Tuning a nanobody against a DsrE/DsrF-like protein

The target was a protein of the DsrE/DsrF-like family from Alcanivorax, possibly a single domain of it. The site was a mostly helical surface mixing hydrophobic, polar and acidic side chains, and the binder was a 113-residue nanobody. All structures and outcomes here came from computation, and none was tested experimentally.

Target sequence: MANHTLYIATGSHPFSSQFQEMLDMLLTGAAFGQATTLWLTPPALATLKLCPNDTLMQLADFGVRCVTEKPGRGENTTAATPCPVSADPLGYDELLSLRTQCDQILVF

Starting nanobody: DVQLQASGGGSVQAGGSLRLSCVASQNISSFYTVGWYRQVPGSQRERVALIHKEIAIYAGSVEGRFTISRDNAKNSIYLQMNNLKPEDSAVYYCRATDRRMYWGQGTQVTVSS

The two are predicted to dock like this:
Amino acid sequence: MANHTLYIATGSHPFSSQFQEMLDMLLTGAAFGQATTLWLTPPALATLKLCPNDTLMQLADFGVRCVTEKPGRGENTTAATPCPVSADPLGYDELLSLRTQCDQILVF
Amino acid sequence: DVQLQASGGGSVQAGGSLRLSCVASQNISSFYTVGWYRQVPGSQRERVALIHKEIAIYAGSVEGRFTISRDNAKNSIYLQMNNLKPEDSAVYYCRATDRRMYWGQGTQVTVSS
Repeated sequence: MANHTLYIATGSHPFSSQFQEMLDMLLTGAAFGQATTLWLTPPALATLKLCPNDTLMQLADFGVRCVTEKPGRGENTTAATPCPVSADPLGYDELLSLRTQCDQILVF
Repeated sequence: DVQLQASGGGSVQAGGSLRLSCVASQNISSFYTVGWYRQVPGSQRERVALIHKEIAIYAGSVEGRFTISRDNAKNSIYLQMNNLKPEDSAVYYCRATDRRMYWGQGTQVTVSS
């Protein structure tokens, strides 16, 4: 049975101990070979835009999948916030499927 | 600003060995992750090996043949490359990461049949 852990980032400041603990846990688990996905919610993306963290640019090197939420409708692209990290935008059905496939879900 | 200086590349016949070294201008113990990447012309740079804390990760194509290590006292990162194959020929780059990514200059490795 595959162990797949989903990390959900809810907007903790990138320099906070909570955010750093999340990164330590997910990178370490991925380094040991755990299937690992990071879901950056809109508040987390907003915080990362203000305080970038280059450590997140390594996620693929550890085999960590990073996902975000697709804009739900045809939002004006001039108002769209660019994602500060490389991530797969997922729709509602895809996010729901991801959650049901994971053995463990951790929220930060 | 951090400077990384990679060295140790060269030409070797298949089956041979090389050891790459990368020296940092500051104490490398402050970096979460250190690693070696390689690039052939026309391709994207790919991960060869990295260390996160004390855990080493290798590309499947080099596992069992390459060993990454770090020596914090010497501010150095090493890549021991054994049983080299022609497909290992590339420019090798070291990288160190804290909140920012720092890349070294490339060092050429050429493996001939």

Numbering runs sequentially along each chain, with no antibody scheme. Each step made one swap in the incumbent, the best nanobody so far, beginning with the starting sequence.

Carrying glycine in place of Arg95, in CDR3, the binder was predicted to bind far more weakly than the incumbent. The arginine had hydrogen-bonded to the target's Gln58 and formed a salt bridge with its Asp61. The variant could not be placed reliably, probably because glycine has no side chain to reach this polar patch.

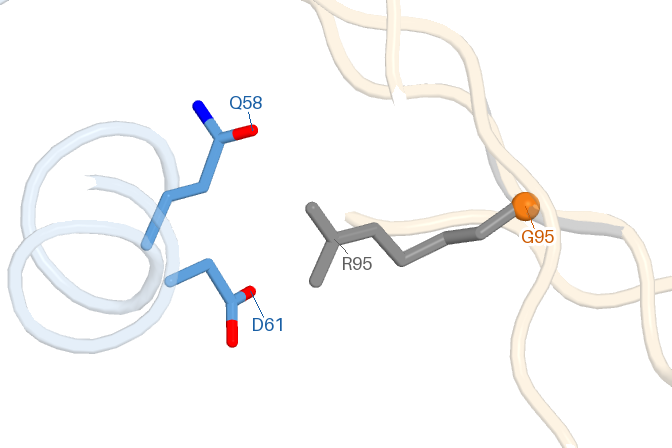
Glycine in place of Arg95, overlaid on the earlier pose near target Gln58 and Asp61, with the old side chain gray, the new residue orange and the target's residues blue. These views use one predicted model apiece and draw its polar contacts as dashes; the text counts only contacts that most of the models share.

Glutamate in place of Leu50, in CDR2, reduced predicted engagement with the target. Leucine had rested against the target's Phe62, whereas the variant found no convincing pose. A charge likely suits that greasy ring poorly.

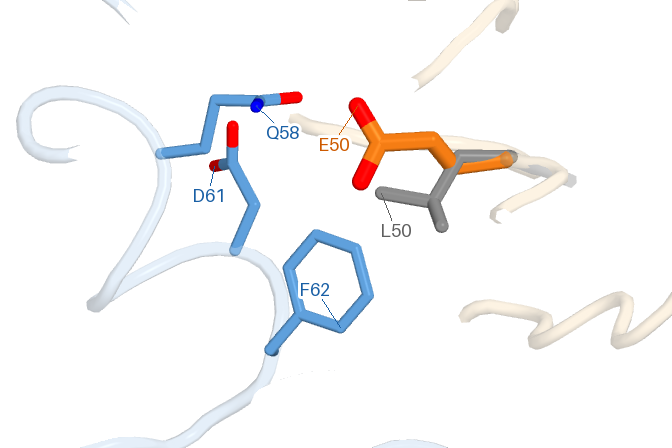
Glutamate in place of Leu50, overlaid on the earlier pose near target Gln58, Asp61 and Phe62.

Phenylalanine in place of Leu50 also came out weaker than the incumbent in the prediction. Its binding geometry was uncertain, which suggested that being hydrophobic was not enough and that the space beside the target's Phe62 favored leucine's shape.

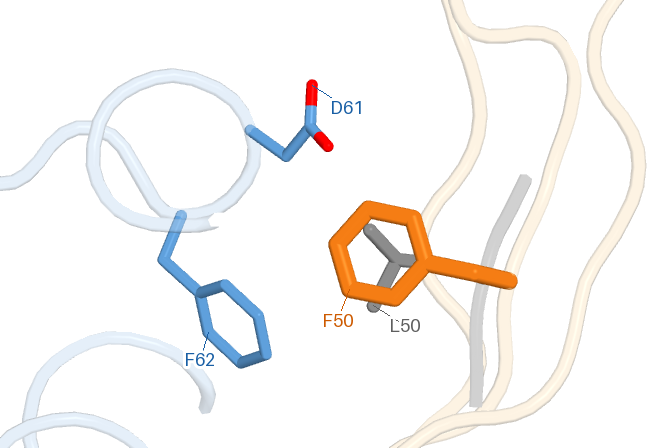
Phenylalanine in place of Leu50, with target Asp61 and Phe62.

Phenylalanine in place of Thr33, in CDR1, made no real difference to predicted complex formation. It gave up threonine's hydrogen bond to the target's Gln58, still touched Gln58 and Phe62, and reached Leu27 and Thr55. Elsewhere the binder gained hydrogen bonds, but its Ile55 and Ile57 lost some packing. The changes seemed to cancel, and threonine stayed.

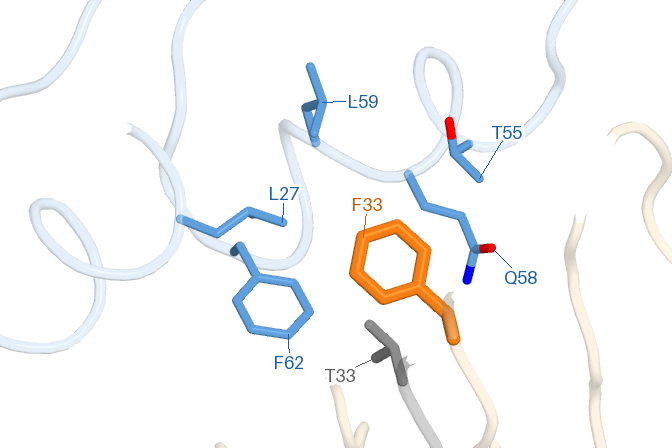
Phenylalanine in place of Thr33, with target Leu27, Thr55, Gln58 and Phe62.

In a word, the prediction for serine in place of Thr97, in CDR3, was neutral. Threonine had only grazed the target's Thr55 and Gln58. Serine hydrogen-bonded to Gln58, but that brought no evident advantage and the swap was dropped.

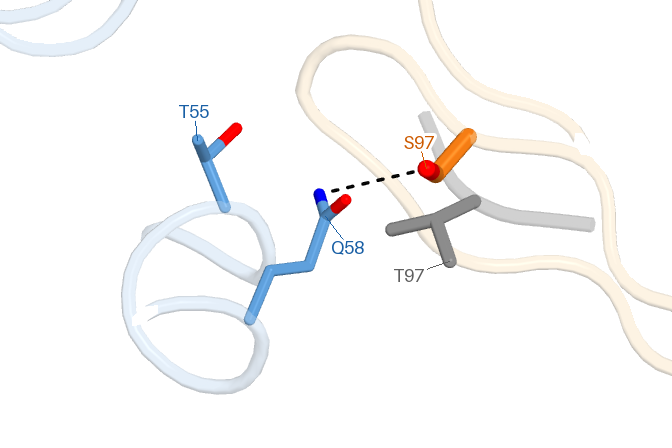
Serine in place of Thr97, with target Thr55 and Gln58.

With tyrosine in place of His52, in CDR2, the binder was expected to grip about as tightly as before. Both rings lay against the target's Leu27 and Phe62, and tyrosine added hydrogen bonds to Thr28 and the backbone of Asp24. Either polar ring apparently suited this mixed surface, and histidine remained.

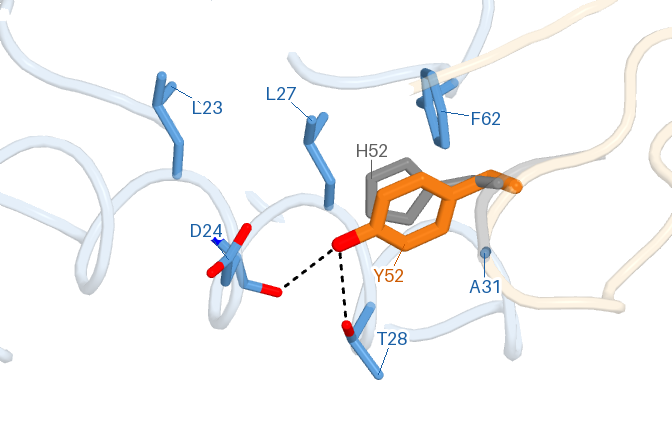
Tyrosine in place of His52, with target Asp24, Leu27, Thr28 and Phe62.

Carrying lysine in place of Leu50, the binder formed a far weaker predicted interaction, with no dependable pose. Charges of both signs had now fared poorly here, plausibly because burying either against the target's Phe62 is costly.

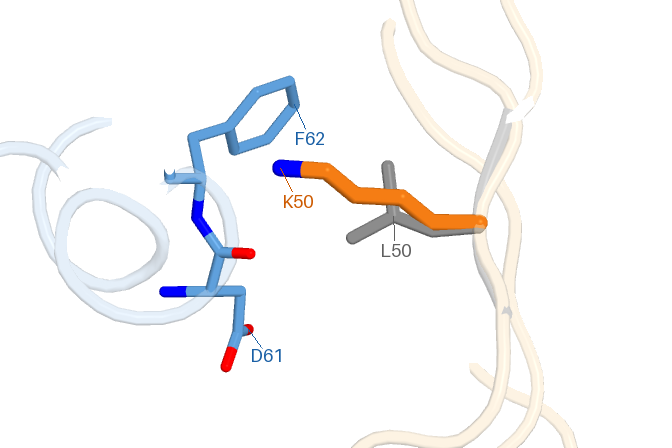
Lysine in place of Leu50, overlaid on the earlier pose near target Asp61 and Phe62.

Leucine in place of Tyr32, in CDR1, improved predicted engagement, and this design became the incumbent. Tyrosine had leaned on the target's Thr55, while leucine made no lasting contact, although the binder's Lys53 gained a hydrogen bond to the target's Thr28. The smaller side chain may have let the loops settle differently, but the contacts did not clearly explain the gain.

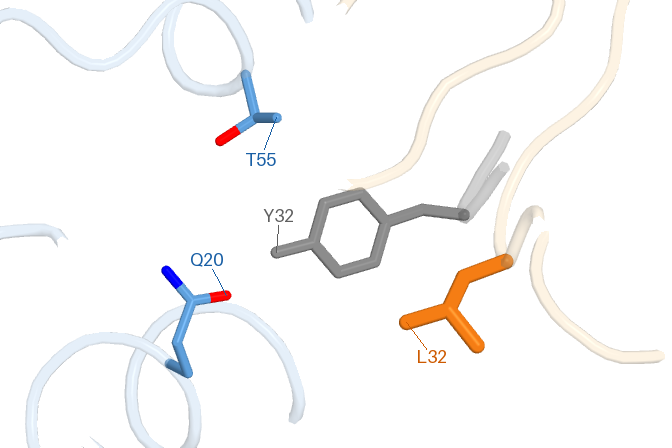
Leucine in place of Tyr32, with target Gln20 and Thr55.

Set against the new incumbent, tryptophan in place of Ile57, in CDR2, was predicted to be much weaker. Isoleucine had fitted against the target's Ala31 and Phe62. The variant had no trustworthy pose, perhaps because the large indole crowded that spot.

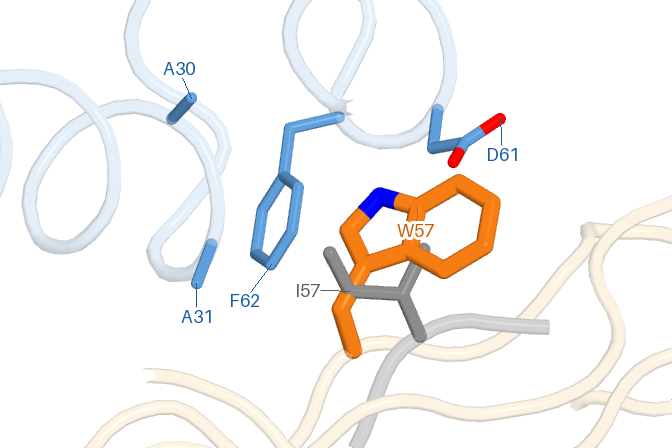
Tryptophan in place of Ile57, with target Ala30, Ala31, Asp61 and Phe62.

Phenylalanine in place of Arg99, in CDR3, left predicted complex formation essentially unchanged. Like arginine, it touched the target's Gln20, and it added packing against Phe15 and a backbone hydrogen bond with Asp54. Meanwhile the binder's Lys53 lost its bond to the target's Thr28. The position seemed tolerant, and arginine was kept.

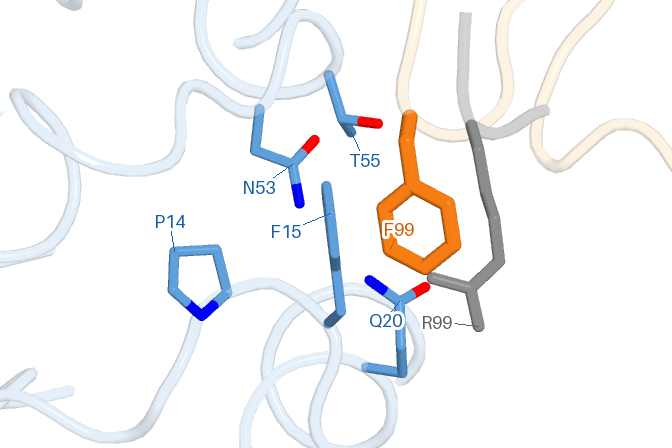
Phenylalanine in place of Arg99, with target Phe15, Gln20 and Thr55.

The predicted verdict on glutamate in place of His52 was far worse. In the incumbent, histidine had nestled against the target's Leu27, Thr28 and Phe62 and hydrogen-bonded to Thr28. The variant could not be positioned with confidence, probably because it removed the ring and brought a negative charge near the target's Asp24.

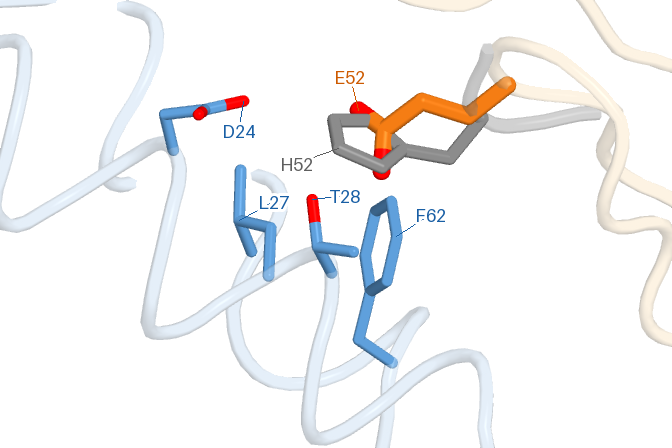
Glutamate in place of His52, overlaid on the earlier pose near target Asp24, Leu27, Thr28 and Phe62.

With lysine in place of Arg95, the binder was expected to grip less tightly. Both side chains formed a salt bridge with the target's Asp61, so the contacts did not explain the loss. Positive charge alone was apparently not what this position needed.

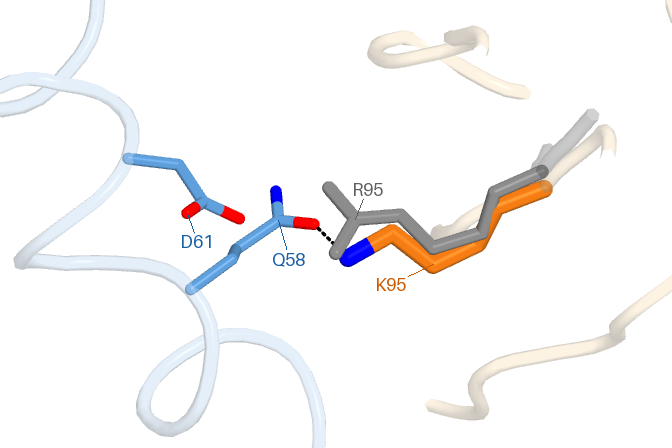
Lysine in place of Arg95, with target Gln58 and Asp61.

Carrying alanine in place of Leu50, the binder again made a weaker predicted interaction. Leucine had touched the target's Asp61 and Phe62, while alanine reached only Phe62. The binder's Leu32 gained contacts and its Lys53 lost a hydrogen bond, but the simplest reading was that a methyl group underfilled the space.

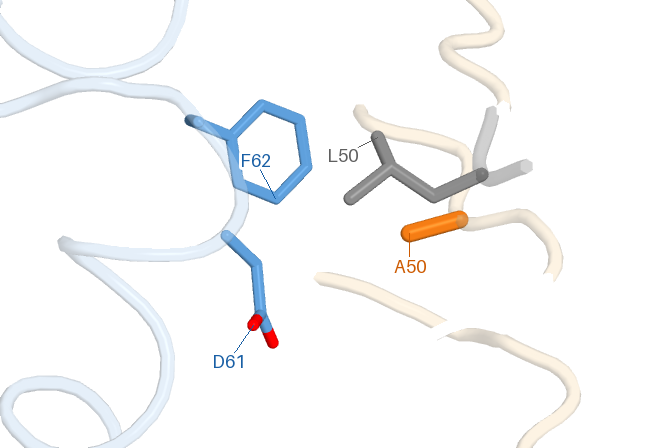
Alanine in place of Leu50, with target Asp61 and Phe62.

Tyrosine in place of Thr33 sharply reduced predicted engagement. Threonine had sat against the target's Phe62, and the variant yielded no reliable pose. Since phenylalanine had been tolerated, the extra hydroxyl may have lacked room or a partner, though that earlier swap was made before Leu32 was present.

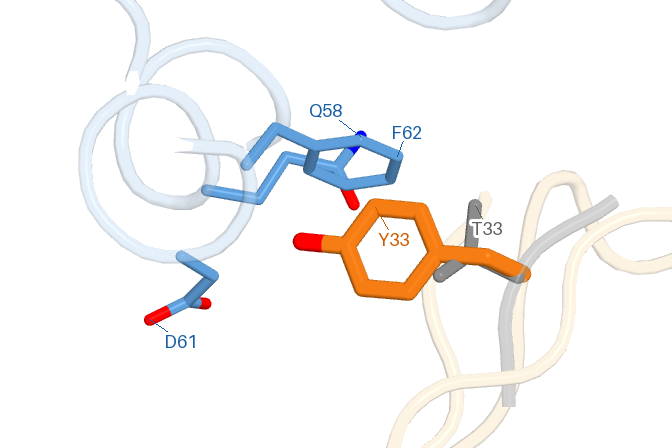
Tyrosine in place of Thr33, overlaid on the earlier pose near target Gln58, Asp61 and Phe62.

Arginine in place of Lys53, in CDR2, was predicted to be stronger than the incumbent and was carried forward. It kept the salt bridge with the target's Asp24 but lost the hydrogen bond to Thr28. The binder's Leu32 now also touched Asp24, and its His52 hydrogen-bonded to it. Arginine's broad, flat charged group may have paired better with the carboxylate and helped its neighbors close in.

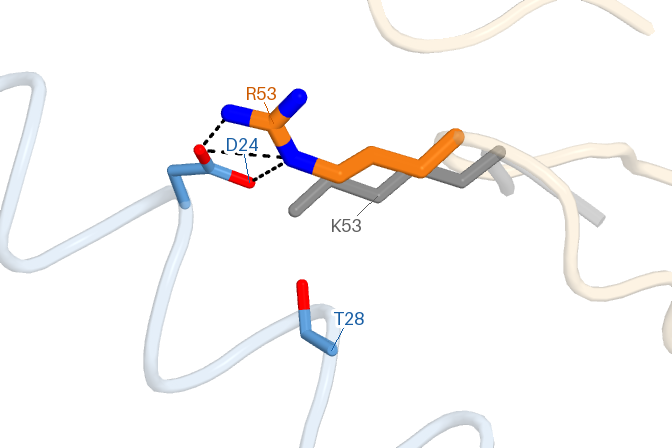
Arginine in place of Lys53, with target Asp24 and Thr28.

Glutamine in place of Arg95 brought a predicted gain in complex formation and became the incumbent. It gave up the salt bridge with the target's Asp61 but preserved the hydrogen bond to Gln58. The binder's Tyr37 also bonded to Gln58, and its Leu32 settled against the target's Leu27 and Thr55. Taken with the glycine and lysine results, this suggested that a side chain suited to pairing with Gln58 mattered more than charge.

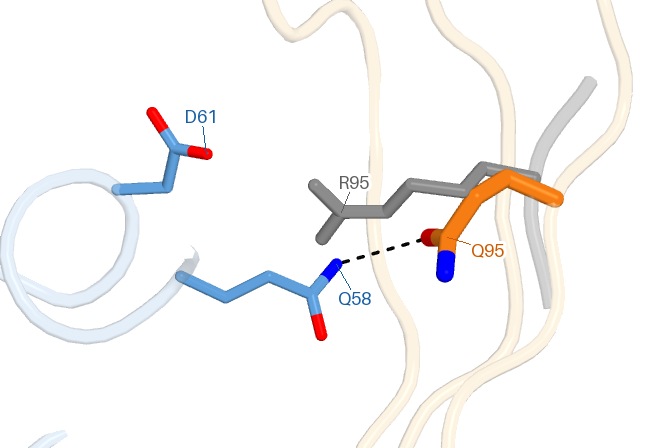
Glutamine in place of Arg95, with target Gln58 and Asp61.

The best design overall combined Leu32, Arg53 and Gln95. It had a confidently modelled interface and was predicted to bind far better than the starting nanobody.

Final nanobody: DVQLQASGGGSVQAGGSLRLSCVASQNISSFLTVGWYRQVPGSQRERVALIHREIAIYAGSVEGRFTISRDNAKNSIYLQMNNLKPEDSAVYYCQATDRRMYWGQGTQVTVSS

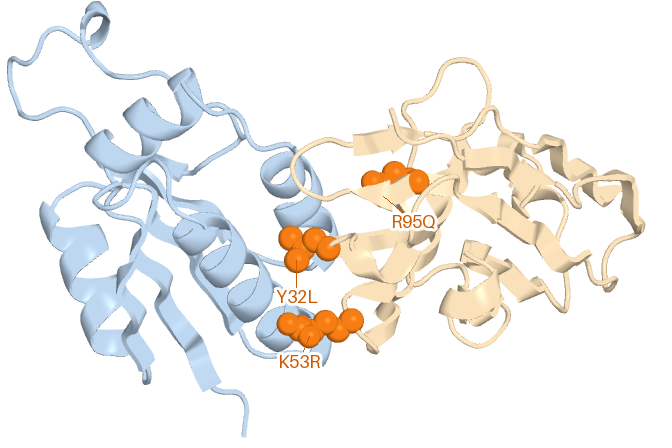
The whole final complex, with the target pale blue, the binder pale orange and the side chains changed from the start shown as orange spheres.

The predictions favored a snug, largely hydrophobic cover for the target's Leu27, Ala31, Phe32 and Phe62. The binder supplied it with Thr33, Leu50, Ile55, Ile57 and a polar ring at position 52, where histidine and tyrosine were comparable. Leucine was preferred to tyrosine at position 32.

Around that patch, the predictions favored arginine at binder position 53 for the target's Asp24 and glutamine at 95 for its Gln58. The binder's framework residues Tyr37 and Arg47 held the target's Asp61, while the CDR3 backbone bonded to its Asp54 and Thr55. The binder choices to avoid were a charged, aromatic or very small residue at 50, glutamate at 52, tryptophan at 57, tyrosine at 33, and glycine or lysine at 95.